A binder for this site has a mixed chemical problem to solve. Part of the surface is helical, with small polar side chains beside hydrophobic ones, and part is a tail rich in arginine that also carries a tryptophan. The target is an integrase SAM-like N-terminal domain-containing protein from Xanthomonas, possibly just one domain of it, and the binder is a nanobody. All structures and binding effects here come from prediction, not from experiments.

Target sequence: MTLSALIDRYVKDLGKFRPMSATRGNLKRCEESLGEREVTTLTGQDILTHIGQRKAGPATVTIELGFLDEVLAAGRSLWSMTIPDVATATRPVLRRAGAIAKPVSATGGRRRRSWTT

Starting nanobody: EVQLVESGGGLVRAGGSLRLSCAASLRPGSFGRLSMGWFRQDPGKEREFVAAILWSDGSTSYPDSVKGRFTISKDNARNAVYLQMNNLKPEDTAVYYCAVGLFRGTGLEFFFYWGQGTQVTVSS

Numbering runs sequentially along each chain, without an antibody scheme. Every replacement is in the binder, and each variant is compared with its parent, the best design so far.

## Variant 1: F112L

Does binding survive F112L in CDR3 intact?

Result: No, it is predicted to weaken. The binder's Phe112 lies against target Gln45, Leu48 and Thr49, with a backbone hydrogen bond to Gln45. Leucine meets target Thr90 and Val93 instead, and the pose shifts. CDR1 picks up target Gln45 but loses contacts with Gly52 and Gln53. The flat ring may be what holds the binder in register.

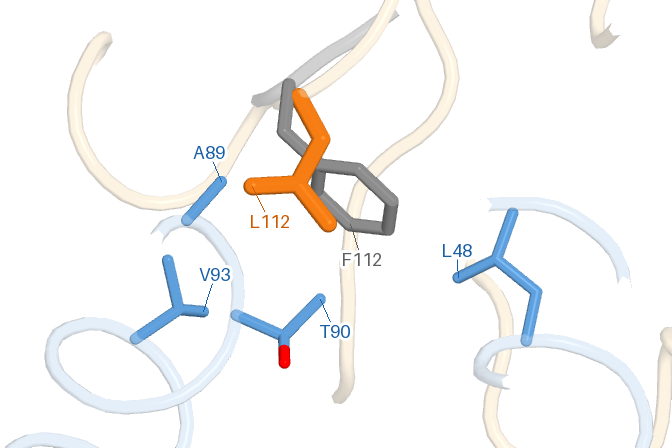
F112L near target Leu48, Ala89, Thr90 and Val93, with the old binder laid onto the new pose (old side chain gray, new orange, target blue). In every panel, a dashed line is a polar contact in that particular model; the text goes by what most predictions agree on, which may be fewer bonds.

## Variant 2: L26P and F112Y

Would L26P in CDR1 with F112Y in CDR3 likely compromise the binder's hold?

Result: Yes, likely severely, and no reliable pose emerges. The binder's Leu26 only grazes target Thr49 and Gln53. Proline restricts the backbone there, while tyrosine adds a hydroxyl to the ring at 112. This pair alone cannot assign the blame.

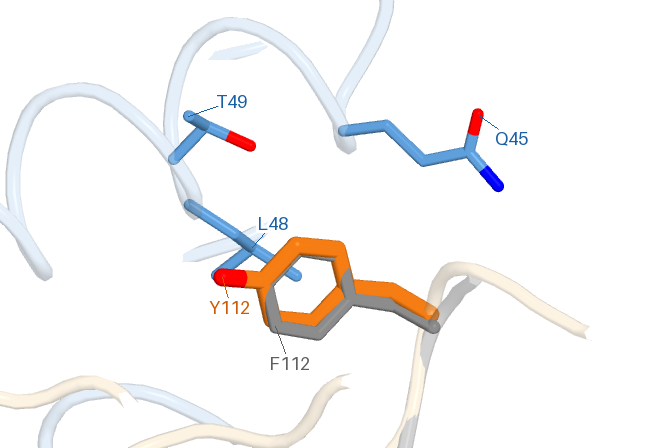
F112Y with target Gln45, Leu48 and Thr49.

## Variant 3: R104S and G107L

Is binding better after R104S and G107L in CDR3, or not?

Result: Not. It is predicted to be far worse, without a dependable pose. The binder's Arg104 runs along target Arg113, Ser114 and Trp115 and hydrogen-bonds to the tail's backbone, a reach serine lacks. Leucine also adds bulk where Gly107 skims target Thr116 and Thr117. Either could be responsible.

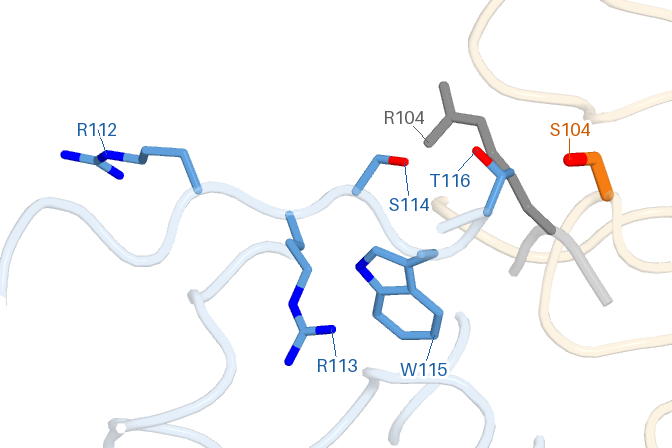
R104S with target Arg112 through Thr116.

## Variant 4: F112Y

Can F112Y alone out-bind the parent?

Result: No, it falls far short in the prediction, and the pose is uncertain. The hydroxyl is thus enough to do the damage without L26P. The spot by target Gln45, Leu48 and Thr49 may offer it no room or no hydrogen-bond partner.

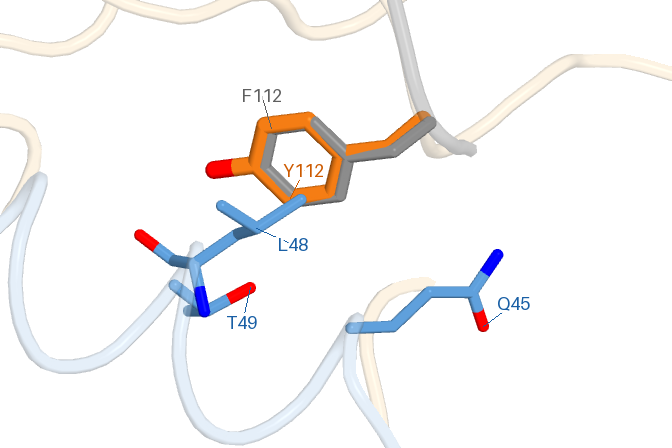
F112Y beside target Gln45, Leu48 and Thr49.

## Variant 5: G32S and F110Y

Does binding survive G32S in CDR1 and F110Y in CDR3 intact?

Result: No, predicted binding drops sharply, with no trustworthy pose. The binder's Gly32 brushes target Gly52 and Gln53, and its Phe110 rests on target Val93, Arg96, Ala97 and Thr116. Both replacements add a hydroxyl, and their effects are not separated here.

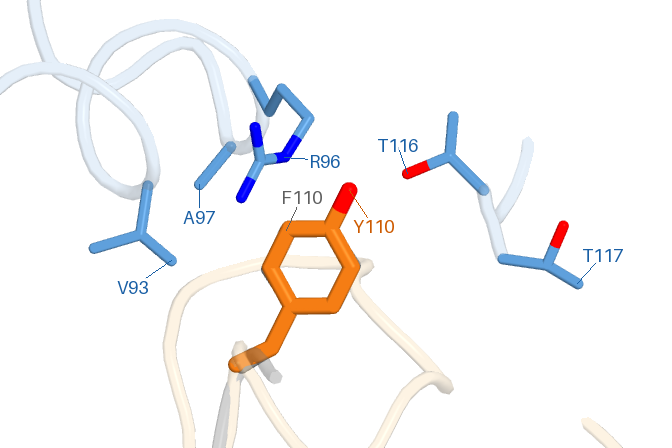
F110Y with target Val93, Arg96, Ala97, Thr116 and Thr117.

## Variant 6: A52W

Would A52W in CDR2 likely compromise the hold?

Result: Yes, likely by a lot, and the binder cannot be placed reliably. Its Ala52 sets a methyl group against target Trp115. A second tryptophan probably takes the space that the target's ring needs.

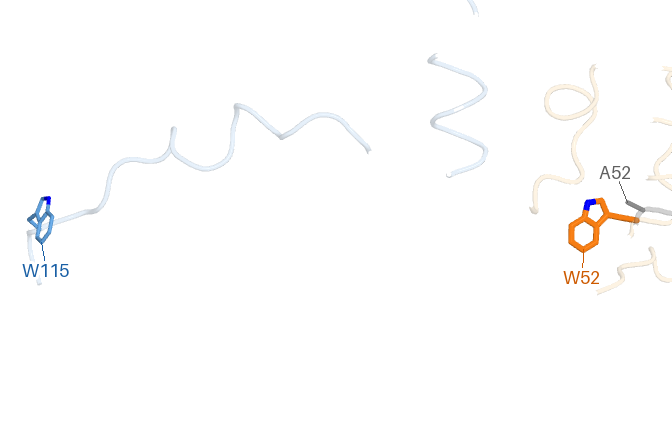
A52W next to target Trp115.

## Variant 7: L54Y

Is binding better after L54Y in CDR2, or not?

Result: Not. The model has it worse. Leucine and tyrosine both sit against target Trp115, so the contacts do not explain the loss. Leucine's branched shape may simply fit better.

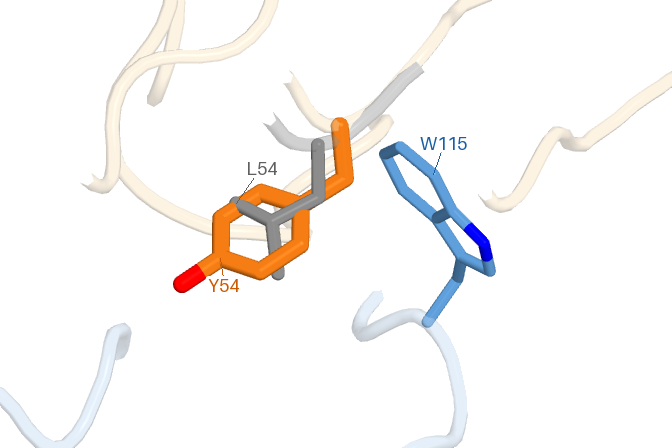
L54Y next to target Trp115.

## Variant 8: A52M and S59V

Can A52M with S59V, both in CDR2, out-bind the parent?

Result: No, it is expected to fall well short, and no clear pose forms. Methionine enlarges the binder's Ala52 against target Trp115, and valine removes the hydroxyl of its Ser59, at the edge of that ring. Crowding would agree with A52W, though valine may contribute.

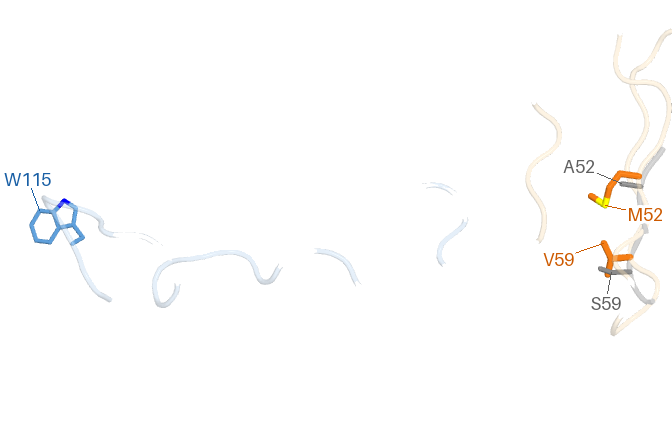
A52M and S59V around target Trp115.

## Variant 9: G32S

Does binding survive G32S alone intact?

Result: No, it weakens greatly in the model, leaving no reliable pose. Although the binder's Gly32 hardly contacts target Gly52 and Gln53, its neighbors Arg33 and Leu34 make backbone hydrogen bonds with Gly52. Glycine may allow the turn they need. This loss also means variant 5 says little about F110Y.

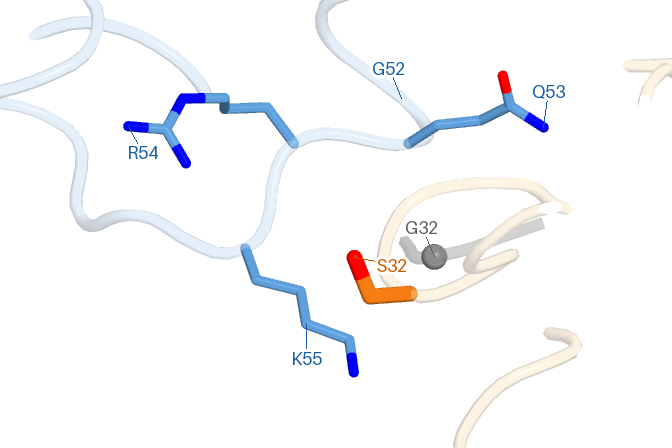
G32S with target Gly52, Gln53, Arg54 and Lys55.

## Variant 10: P28F and G105Q

Would P28F in CDR1 with G105Q in CDR3 likely compromise the hold?

Result: Unlikely; the hold would probably tighten. The binder's Pro28 has no lasting contact, whereas Phe28 makes a backbone hydrogen bond to target Gln53. Its Gly105 only skims target Trp115 and Thr116, whereas Gln105 rests on Ala97.

Elsewhere, target Trp115 gains packing from binder Ser35 and a hydrogen bond from Ser59, while binder Leu102 and Phe103 lose target Leu94 and Gly98, respectively. Neither replacement can claim the gain alone, and both are carried forward.

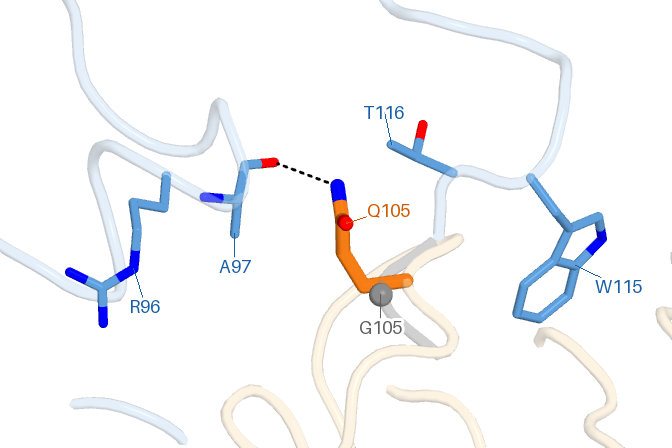
G105Q with target Arg96, Ala97, Trp115 and Thr116.

## Variant 11: M36I

Is binding better after M36I in CDR1, or not?

Result: Better, yes, as predicted by the model. Neither side chain touches the target consistently, so the effect is probably indirect, perhaps through packing beneath the loop. The binder's Phe28 now reaches target Glu32, while its Tyr113 loses a hydrogen bond to target Thr49. M36I joins the parent.

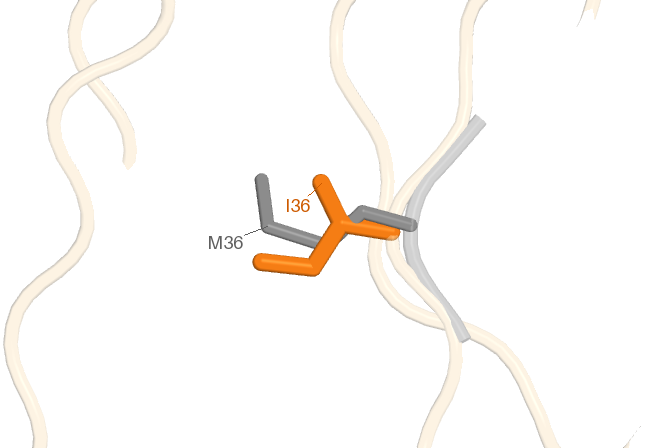
M36I, with no target residue close enough to draw.

## Variant 12: S35Y and F112L

Can S35Y in CDR1 with F112L in CDR3 out-bind the new parent?

Result: No, it is predicted to fall far short, with the pose unresolved. F112L removes the ring from target Gln45, Leu48 and Thr49, already unfavorable in variant 1. Replacing the binder's small Ser35 with tyrosine may additionally crowd target Trp115, but this is not tested alone.

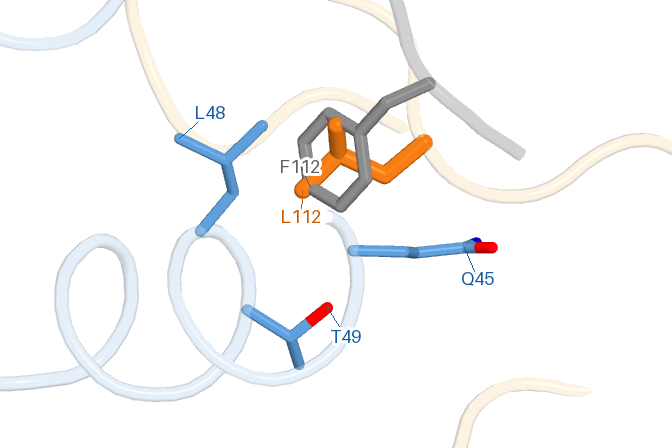
F112L with target Gln45, Leu48 and Thr49.

## Variant 13: S59R and R104T

Does binding survive S59R in CDR2 and R104T in CDR3 intact?

Result: No, modelled binding weakens heavily, and no convincing pose remains. The binder's Ser59 hydrogen-bonds to target Trp115, and arginine brings bulk and positive charge toward an already positive tail. Threonine at 104, like serine, is too short to follow target Arg112 through Trp115. Either change could explain it.

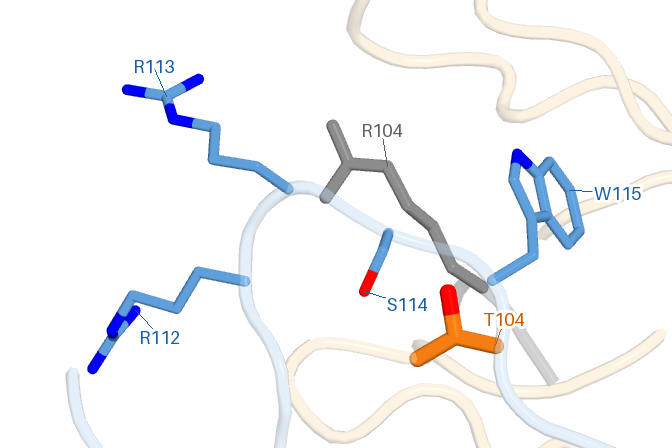
R104T, with the variant laid onto the earlier design's pose, beside target Arg112 through Trp115.

## Variant 14: F110S

Would F110S in CDR3 likely compromise the hold?

Result: Yes, likely compromising it. The ring covers target Val93, Arg96 and Ala97, while serine just grazes Arg96. Binder Gln105 gains a hydrogen bond to the backbone of target Ala97, but binder Leu102 leaves target Leu48 and binder Thr106 loses a hydrogen bond to target Thr116. Lost nonpolar packing is a plausible cause.

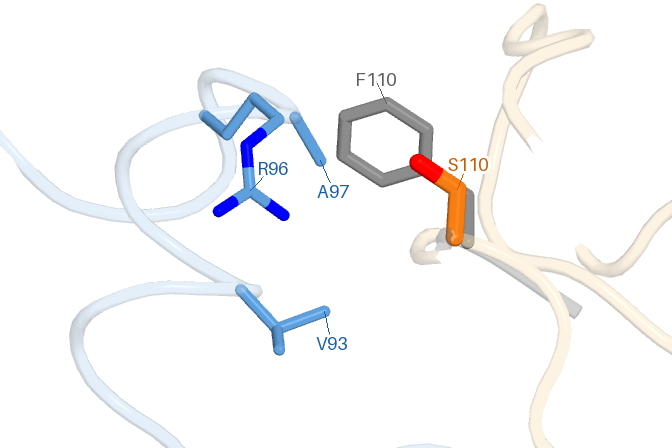
F110S with target Val93, Arg96 and Ala97.

## Variant 15: G32R and A52F

Is binding better after G32R in CDR1 and A52F in CDR2, or not?

Result: Not. It is computed to be much worse. The binder's Arg32 leans on target Gln53 but brings its charge near target Lys55. Its Phe52 fails to keep alanine's contact with target Trp115, and binder Ser35, Leu54 and Ser59 lose that ring too. Repulsion and crowding may both contribute.

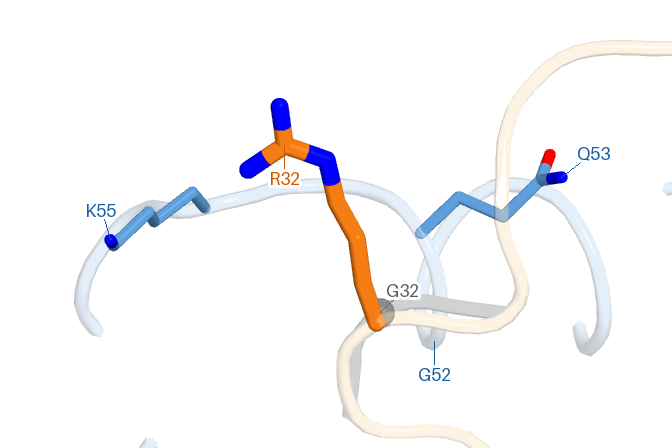
G32R with target Gly52, Gln53 and Lys55.

## Variant 16: F110I

Can F110I in CDR3 out-bind the parent?

Result: No, it falls far short in the model, with no settled pose. Isoleucine is hydrophobic, so the patch at target Val93, Arg96 and Ala97 seems to need the ring's shape as well. The contacts do not explain why it fares worse than serine.

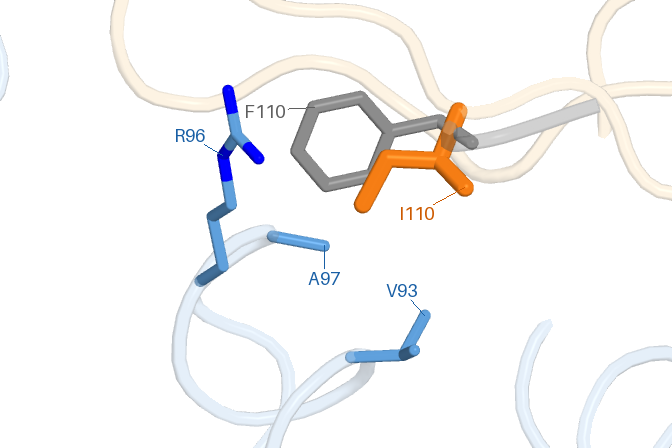
F110I with target Val93, Arg96 and Ala97.

## Variant 17: T106V

Does binding survive T106V in CDR3 intact?

Result: No, it is expected to weaken. The binder's Thr106 touches target Trp115 and hydrogen-bonds to the backbone of target Thr116 through both its main chain and its hydroxyl. Valine, similar in shape, keeps no steady contact, and binder Ser35, Ala52 and Leu54 also lose Trp115. The hydroxyl probably helps pin the tail in place.

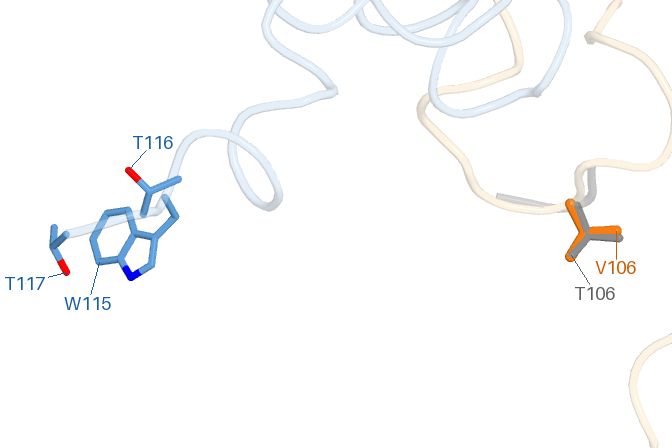
T106V with target Trp115, Thr116 and Thr117.

## What this target wants

The best design is variant 11, carrying P28F, M36I and G105Q. Its predicted binding is far better than the starting design's, and its interface is modelled with confidence.

Final nanobody: EVQLVESGGGLVRAGGSLRLSCAASLRFGSFGRLSIGWFRQDPGKEREFVAAILWSDGSTSYPDSVKGRFTISKDNARNAVYLQMNNLKPEDTAVYYCAVGLFRQTGLEFFFYWGQGTQVTVSS

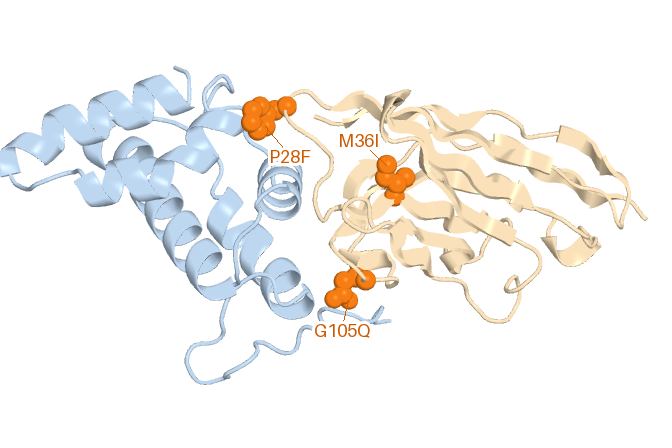
The whole final complex, with the target pale blue, the binder pale orange and side chains that differ from the start as orange spheres.

On the helices, the predictions favor phenylalanine at binder 112, against target Gln45, Leu48 and Thr49, and at binder 110, against target Val93, Arg96 and Ala97. Binder Glu109 keeps a salt bridge to target Arg96, though it is never varied. In CDR1, they favor Gly32 beside the backbone contacts to target Gly52, and Ile36 away from the interface. Binder Phe28 and Gln105 are favored as a pair.

At the tail, they favor a cradle for target Trp115, with small Ala52, aliphatic Leu54 and the hydroxyl of Thr106. Binder Ser35, Ser59 and the long Arg104 also look worth keeping, although they are only replaced in pairs. Going by these predictions, avoid bulk around Trp115, a side chain at binder 32, a hydroxyl on the ring at 112, and aliphatic substitutes for Phe110 or Phe112.